# Side-chain requirements of a nanobody directed against the toxin RelE

The chosen site on the toxin RelE from Actinomycetes posed a problem of mixed chemistry. Its helices, strands and loops placed nonpolar side chains beside charged and polar groups, so a binder had to cover the former without depriving the latter of hydrogen-bond partners. Mutants of a nanobody (VHH) were compared in turn with the incumbent, the best design up to that point. Every structure and outcome was computed, and none was measured in the laboratory.

Target sequence: MTDWKWDYNPSEEYLTAGLPVGVVAEVERIANELAALGRDAETAGSRPEDKPGGLRNFPIFGGRGFIQFLAVPRHECVYICSVVWHG

Starting nanobody: EVQLVESGGRLVRTGGSLRLSCAASGLTGIVIISSWFRQAPGKEREVVADIIGPGGITWHADFVKGRFTISRDNAKNTVYLQMNSLKPEDTAVYYCARLVITPGGIIRHWGQGTQVTVSS

Co-folded model of the target and the binder:
């Protein structure tokens, strides 16, 4: 078991405002999976080549949206920083 | 234009205390992590402490744990580093940093630094 956790940043209210409940549930499911990867979360999903150590993307519902997350090993935490939902 | 301005660095004796401040102006986007780093001569810049989220959860490097405390005042857009029980090895230029989400991605902004010198 990894000791890593996840959290919304800046906050759940800010990031999930206006999203359907099912989308929020999927975001949180993915966040749990990313945290379970521990340090390997730093290479999960995708990111622009020219932004090392930065924000990474993970698709939701086949690309109808995605989350942006930041893995911070010294915090042992994955931060969900953006949720984009196209509907 | 984003500006981070550190202040409070000075010469202090071993065992002394010092409070650093970092005032921000011109920030656009959402601040997700505010941090203090330090760089001693001939060494790489190293992270000292972070403060994150609306709840103000903090992280401190092991070499300062129990002695340094990061905090913030959101109304003043200012982040602090309280430094107690200072040692000569704490001598460094201290930099604040803010990690910010913008429509164009994550940007890290740096201040210009404030010198802390701890004498024996």
């Amino acid at each position: 078991m990894t000791d890593w956790k996840w959290d919304y940043n800046p906050s759940e209210e800010y990031l999930t405002a206006g999203l359907p409940v099912g989308v929020v549930a999927e975001v949180e499911r993915i966040a749990n999976e990313l945290a379970a990867l521990g340090r390997d979360a730093e290479t999960a999903g995708s990111r622009p080549e020219d932004k090392p150590g930065g924000l990474r993307n993970f698709p939701i519902f086949g690309g109808r949206g995605f989350i942006q997350f930041l893995a911070v090993p010294r915090h042992e935490c994955v931060y969900i920083c953006s949720v984009v939902w196209h509907g | 234009e984003v500006q981070l301005v550190e202040s409070g660095g000075r010469l202090v004796r071993t065992g002394g205390s010092l409070r650093l401040s970092c005032a921000a102006s011109g920030l656009t986007g959402i601040v997700i992590i505010s941090s203090w780093f330090r760089q001693a001569p001939g060494k790489e810049r190293e992270v000292v402490a972070d403060i994150i989220g609306p709840g103000g959860i903090t992280w401190h490097a092991d070499f300062v744990k129990g002695r340094f405390t990061i905090s913030r005042d959101n109304a003043k857009n200012t982040v602090y580093l309280q430094m107690n029980s200072l040692k000569p090895e704490d001598t460094a230029v201290y930099y604040c940093a803010r990690l910010v989400i913008t429509p164009g991605g994550i940007i890290r902004h740096w201040g210009q630094g404030t010198q802390v010198t701890v004498s024996s």

Numbering is sequential along each chain and follows no antibody scheme. Residues belong to the nanobody unless marked as the target's.

## 1. P54S

The predicted interaction of the P54S mutant gained strength over the starting design. In CDR2, P54 had rested against target P10 and S11. Serine instead formed two kinds of hydrogen bond with the backbone of target P10, one of them through its own main chain. Unlike proline, serine offers both an amide hydrogen and a hydroxyl, which probably suited this loop. The edit was carried forward.

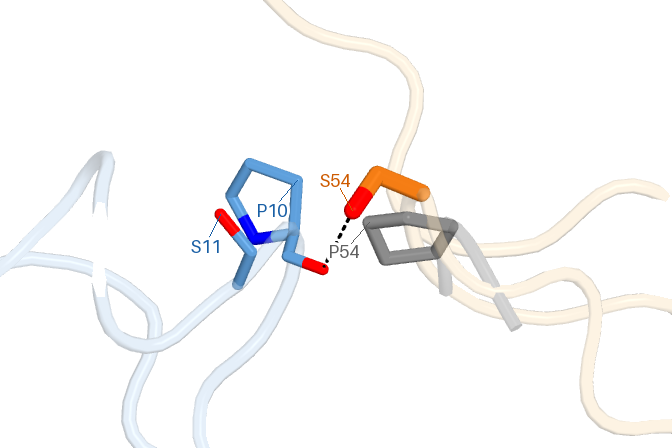
P54S beside target P10 and S11, with the old side chain in gray, the new one in orange and target residues in blue. Each close-up shows one of several predicted models, with close polar atoms joined by dashes; the text follows the consensus of the predictions, so the two can differ.

## 2. I101L

I101L, compared with the incumbent, was predicted to enhance affinity. This CDR3 isoleucine had touched target L55 and C81; leucine kept only the C81 contact, while I32 gained one with the same cysteine. Moving the side-chain branch outward may have improved the fit around target C81. The edit was retained, making P54S+I101L the incumbent.

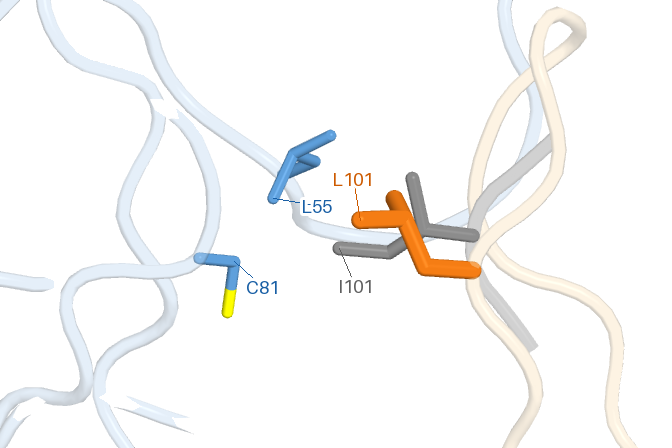
I101L with target L55 and C81.

## 3. G105P

Binding of G105P was expected to be worse than that of the incumbent. G105, in CDR3, had only grazed target K51 and P52. Proline found no stable contact, and the adjacent I106 lost its packing against target L70. The ring restricts backbone geometry and may have displaced its neighbour, so glycine stayed.

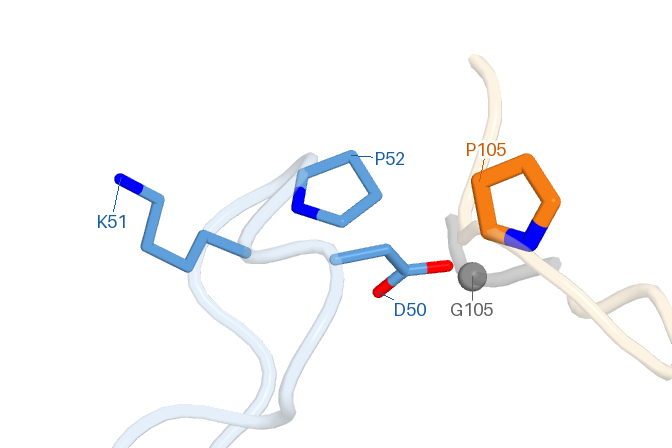
G105P with target D50, K51 and P52.

## 4. S35G

The modelled interaction of S35G lost a great deal of strength against the incumbent. S35, in CDR1, had made only marginal contact with target R74, yet the mutant could not be placed reliably on the target and was discarded. So light a contact did not explain the loss; serine may have supported the local fold in a way that flexible glycine could not.

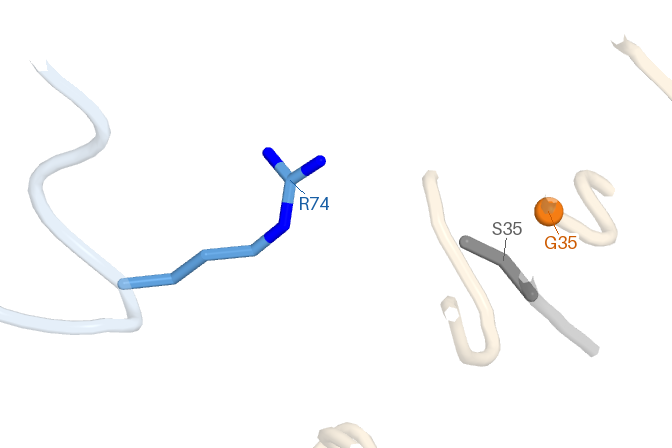
S35G with target R74.

## 5. W59Y

W59Y was predicted to reduce affinity relative to the incumbent. The CDR2 tryptophan had lain against target R74 and H75 and hydrogen-bonded to the backbone of that arginine. Tyrosine preserved only the histidine contact. Its smaller ring and differently placed donor apparently could not reproduce both roles of the indole, and W59 was kept.

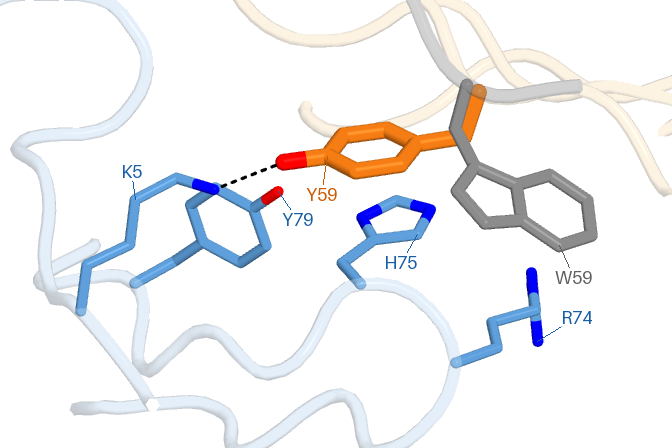
W59Y with target K5, R74, H75 and Y79.

## 6. G53L

Computed binding for G53L was worse than for the incumbent. The CDR2 glycine had brushed target N9 and P10, and leucine merely brushed the latter, while S54 lost its main-chain hydrogen bond to target P10. A side chain here probably altered the turn that presented S54. The edit was dropped.

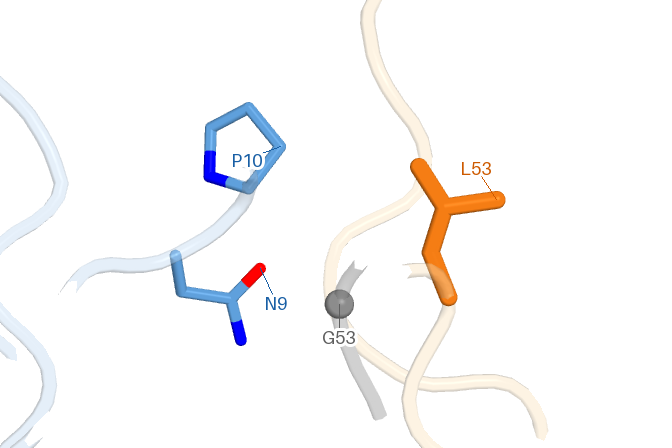
G53L in the nanobody, with target N9 and P10.

## 7. W59F

The W59F mutant made a weaker predicted interaction than the incumbent. Phenylalanine still contacted target H75 but gave up both the packing and the hydrogen bond at target R74, and I52 lost contact with target H75. Together with W59Y, this suggested that aromatic character alone was insufficient, and tryptophan remained.

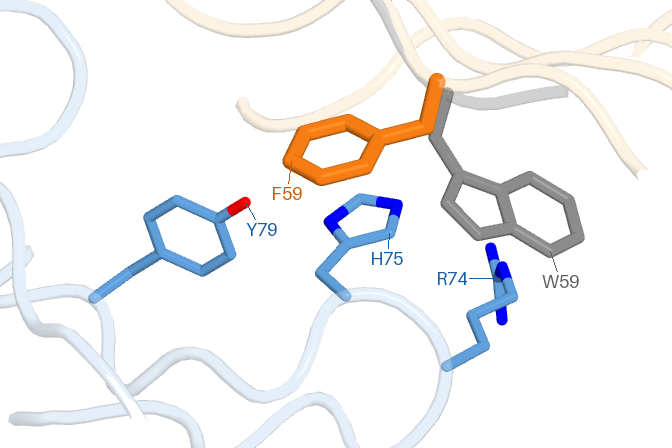
W59F with target R74, H75 and Y79.

## 8. D50S

D50S, compared with the incumbent, was predicted to reduce affinity sharply. D50, in CDR2, had formed a salt bridge with target R74 and had both hydrogen-bonded to and packed against target H75. With serine, no dependable binding arrangement emerged. A short, neutral hydroxyl presumably could not replace a carboxylate facing arginine, and the edit was rejected.

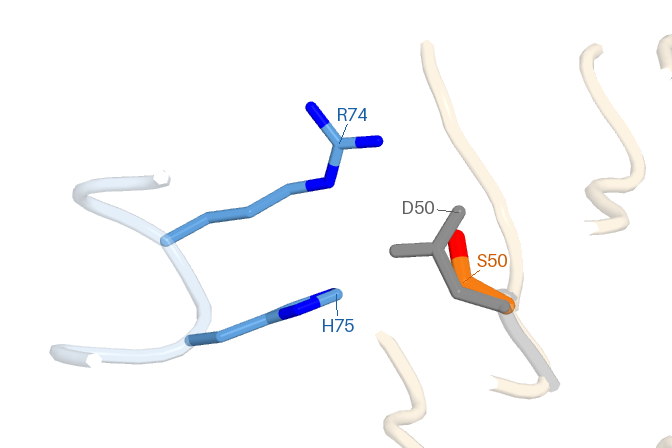
The D50S mutant laid onto the incumbent's pose, with target R74 and H75.

## 9. D50W

Binding of D50W was expected to be far worse than that of the incumbent. The mutant had no convincing placement from which new contacts could be read. Tryptophan removed the charge that had paired with target R74, and its large surface evidently offered no substitute. Aspartate was kept.

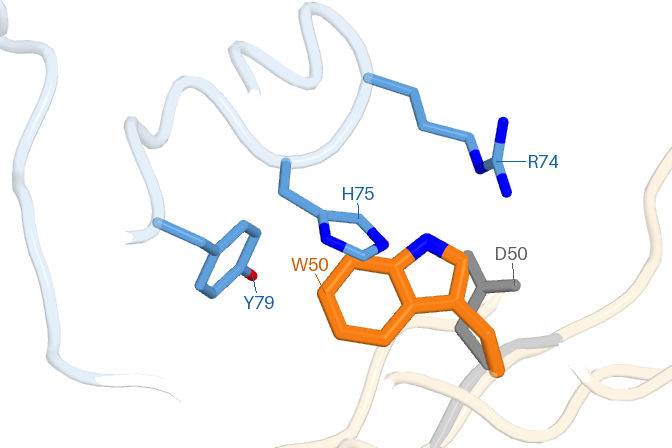
The D50W mutant laid onto the incumbent's pose, with target R74, H75 and Y79.

## 10. I106L

The modelled interaction of I106L gained strength over the incumbent. At this CDR3 position, leucine maintained isoleucine's contacts with target L55 and L70, added one with target G53 and formed a main-chain hydrogen bond with target P52. Because the two residues are isomers, shape was the likely cause: less bulk beside the backbone may have allowed a closer approach. The incumbent became P54S+I101L+I106L.

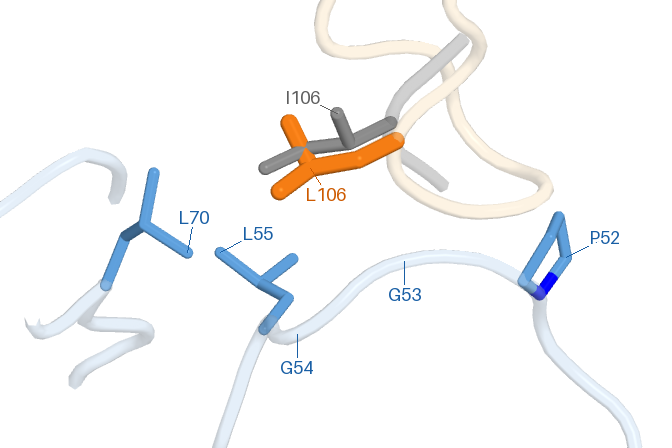
I106L with target P52, G53, G54, L55 and L70.

## 11. I30Q

I30Q was predicted to lower affinity relative to the incumbent. In CDR1, I30 had packed against target P10 and Y14. Glutamine kept the proline contact and hydrogen-bonded to the backbone of target N9 and C81, but lost the tyrosine. The new bonds probably failed to repay the lost nonpolar packing and the cost of stripping water from an amide. Isoleucine stayed.

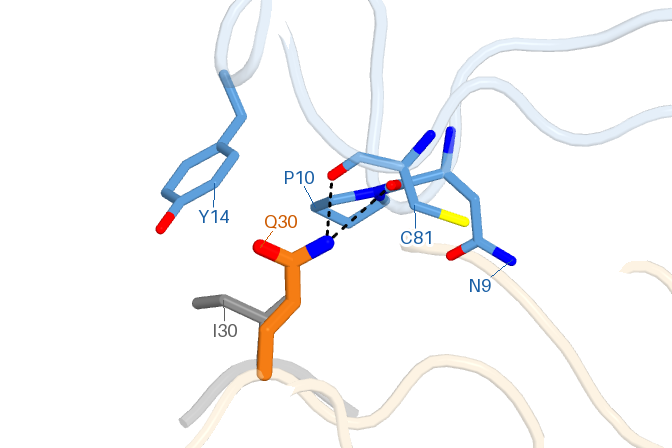
I30Q with target N9, P10, Y14 and C81.

## 12. I33V

Computed binding for I33V fell below that of the incumbent. I33, in CDR1, had lightly touched target V72 and H75, whereas valine made no persistent contact. Backbone hydrogen bonds from P103 to target K51 and from L106 to target P52 also disappeared, suggesting a shift in CDR3. R108 no longer sat near the like charge of target R74, but any relief was apparently insufficient. The edit was dropped.

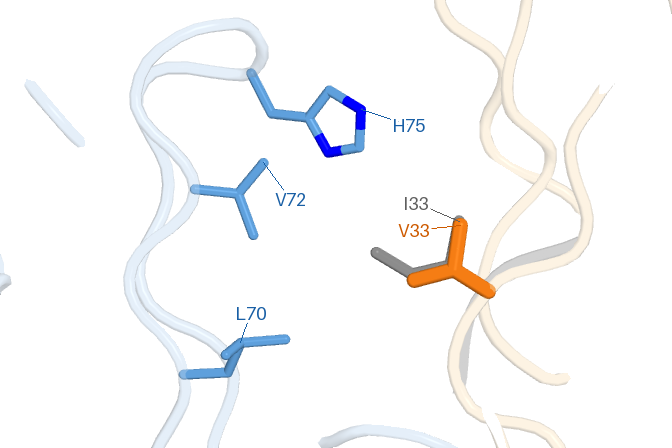
I33V with target L70, V72 and H75.

## 13. I33W

The predicted interaction of I33W was far weaker than that of the incumbent. Tryptophan reached target V72, H75 and Y79, and I32 gained contact with target P10. However, L101 lost its packing against target C81, and P103 and L106 lost their backbone hydrogen bonds to target K51 and P52. Local gains seemed to come at the expense of CDR3, so I33 was retained over both a smaller and a larger residue.

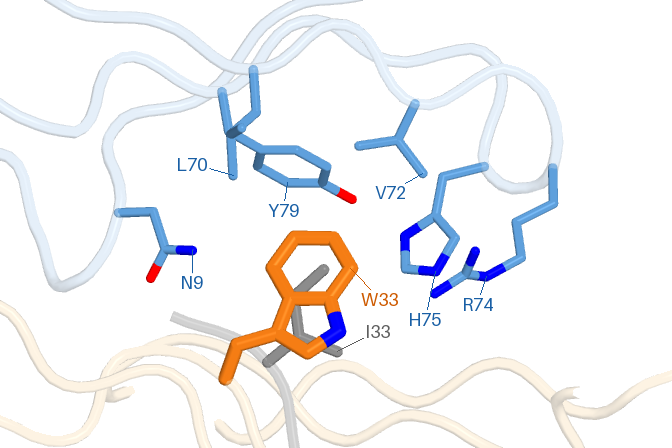
I33W with target N9, L70, V72, R74, H75 and Y79.

## 14. G104L

G104L, compared with the incumbent, was predicted to leave affinity about unchanged. Glycine and leucine alike only skimmed target K51 and P52. This CDR3 position appeared to have room for a side chain but little for it to engage, and the edit was not carried forward.

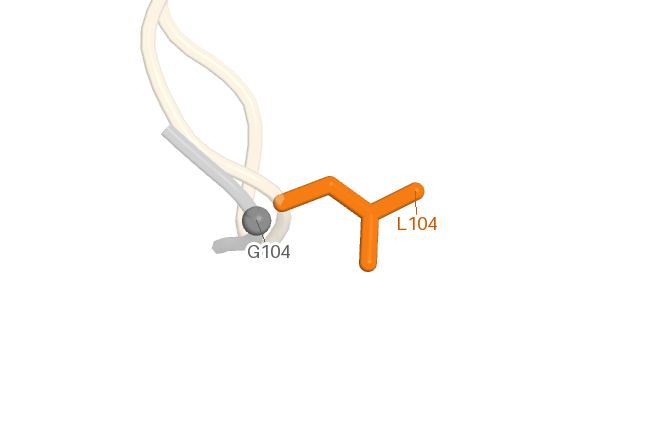
G104L, with no target residue close enough to be drawn.

## 15. G53D

Binding of G53D was expected to be poorer than that of the incumbent. Aspartate lost glycine's faint contacts with target N9 and P10, I52 parted from target H75, and the main-chain bond between S54 and target P10 broke. Leucine had cost the same bond, which pointed to a conformational need for glycine more than to an effect of charge. The incumbent stood.

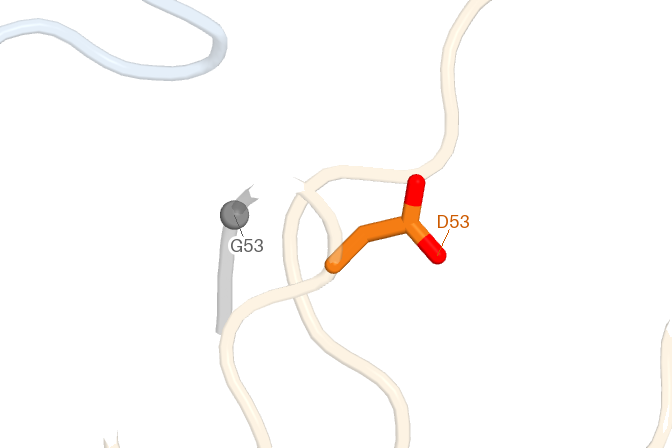
G53D, with the earlier nanobody laid onto the mutant's pose and no target residue close enough to be drawn.

## 16. V31M

The modelled interaction of V31M lost strength against the incumbent. V31, in CDR1, had scarcely reached target N9, and methionine made similarly faint contact with target N9 and P10. The contacts did not account for the decline, and valine was kept.

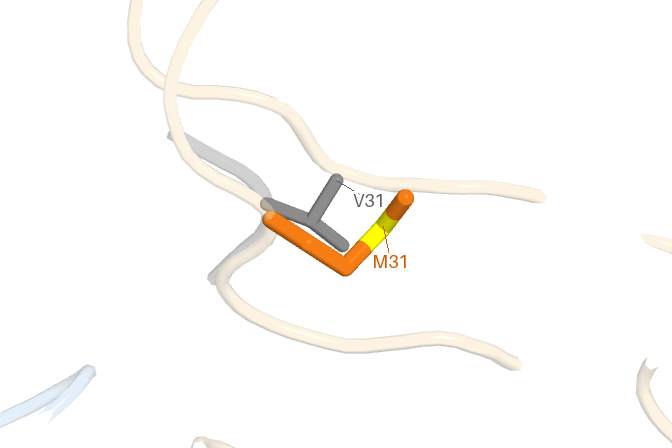
V31M, with no target residue near enough to appear.

## 17. D50I

D50I was predicted to reduce affinity greatly relative to the incumbent. No trustworthy complex was obtained, and the edit was rejected. A hydrocarbon side chain can supply neither the salt bridge to target R74 nor the hydrogen bond to target H75, which probably explained the loss.

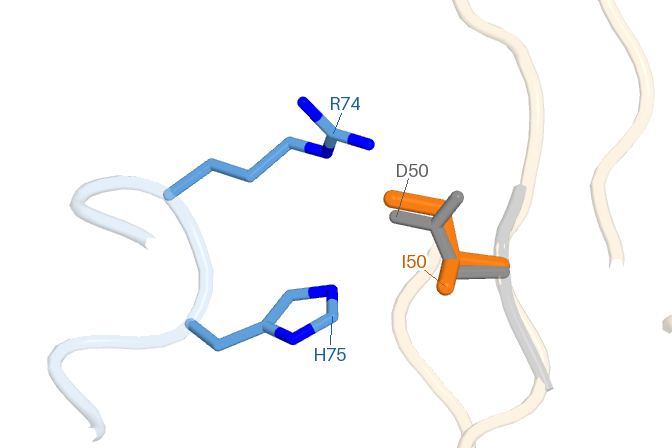
The D50I mutant laid onto the incumbent's pose, with target R74 and H75.

## 18. D50T

Computed binding for D50T was far worse than for the incumbent. Although threonine can form hydrogen bonds, this mutant also lacked a reliable placement. Serine, tryptophan, isoleucine and threonine differ in size and polarity but are all uncharged, so loss of the pairing with target R74 was the simplest common explanation. D50 remained.

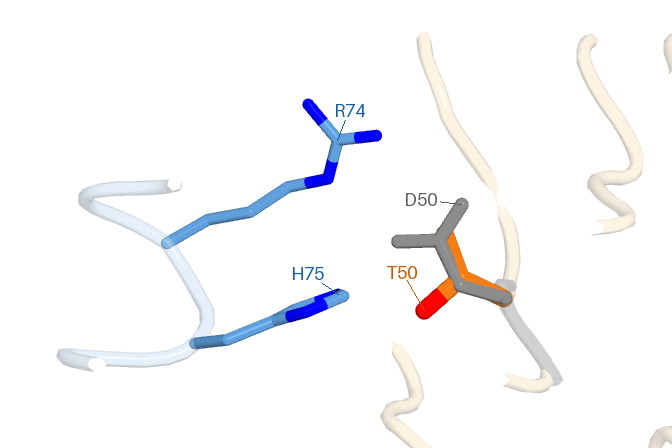
The D50T mutant laid onto the incumbent's pose, with target R74 and H75.

## 19. I32L

The predicted interaction of I32L gained strength over the incumbent. Like isoleucine, the CDR1 leucine made a backbone hydrogen bond to target N9 and packed against target N9 and C81, while L106 lost its main-chain bond to target P52. These contacts did not explain the gain, although a subtler improvement in fit was possible. The edit was adopted.

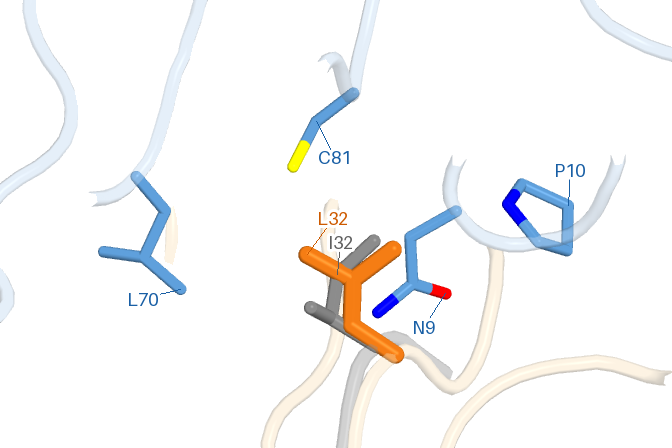
I32L with target N9, P10, L70 and C81.

## The resulting design and the preferences of the site

The best design overall was I32L+P54S+I101L+I106L. It was predicted to bind far better than the starting nanobody, and its interface was modelled with confidence.

Final sequence: EVQLVESGGRLVRTGGSLRLSCAASGLTGIVLISSWFRQAPGKEREVVADIIGSGGITWHADFVKGRFTISRDNAKNTVYLQMNSLKPEDTAVYYCARLVLTPGGLIRHWGQGTQVTVSS

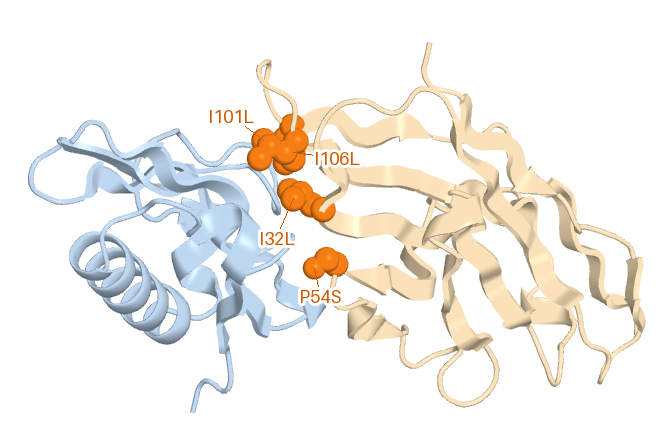
The whole final complex, with the target in pale blue, the nanobody in pale orange and side chains that differ from the start as orange spheres.

The predictions favoured a polar anchor at target R74 and H75, consisting of a negatively charged aspartate at position 50 and a tryptophan at 59 that could both pack and donate a hydrogen bond. Framework V47 lay against target R74, and I52 against target H75 and Y79. At target P10, they favoured a hydrogen-bonding serine at 54, preceded by glycine at 53.

Elsewhere the preference was for aliphatic side chains of particular shape: isoleucine at 30 against target P10 and Y14, leucines at 32 and 101 around target C81, and leucine at 106 against target L55. Position 104 tolerated leucine without benefit.

The predictions most strongly disfavoured neutral replacements for D50, glycine at 35 and a bulky tryptophan at 33. They also argued against smaller aromatics at 59, glutamine at 30, methionine at 31, valine at 33, leucine or aspartate at 53, and proline at 105. Several of these positions hardly met the target, so the favoured binder preserved both the contact residues and the neighbours that probably held them in place.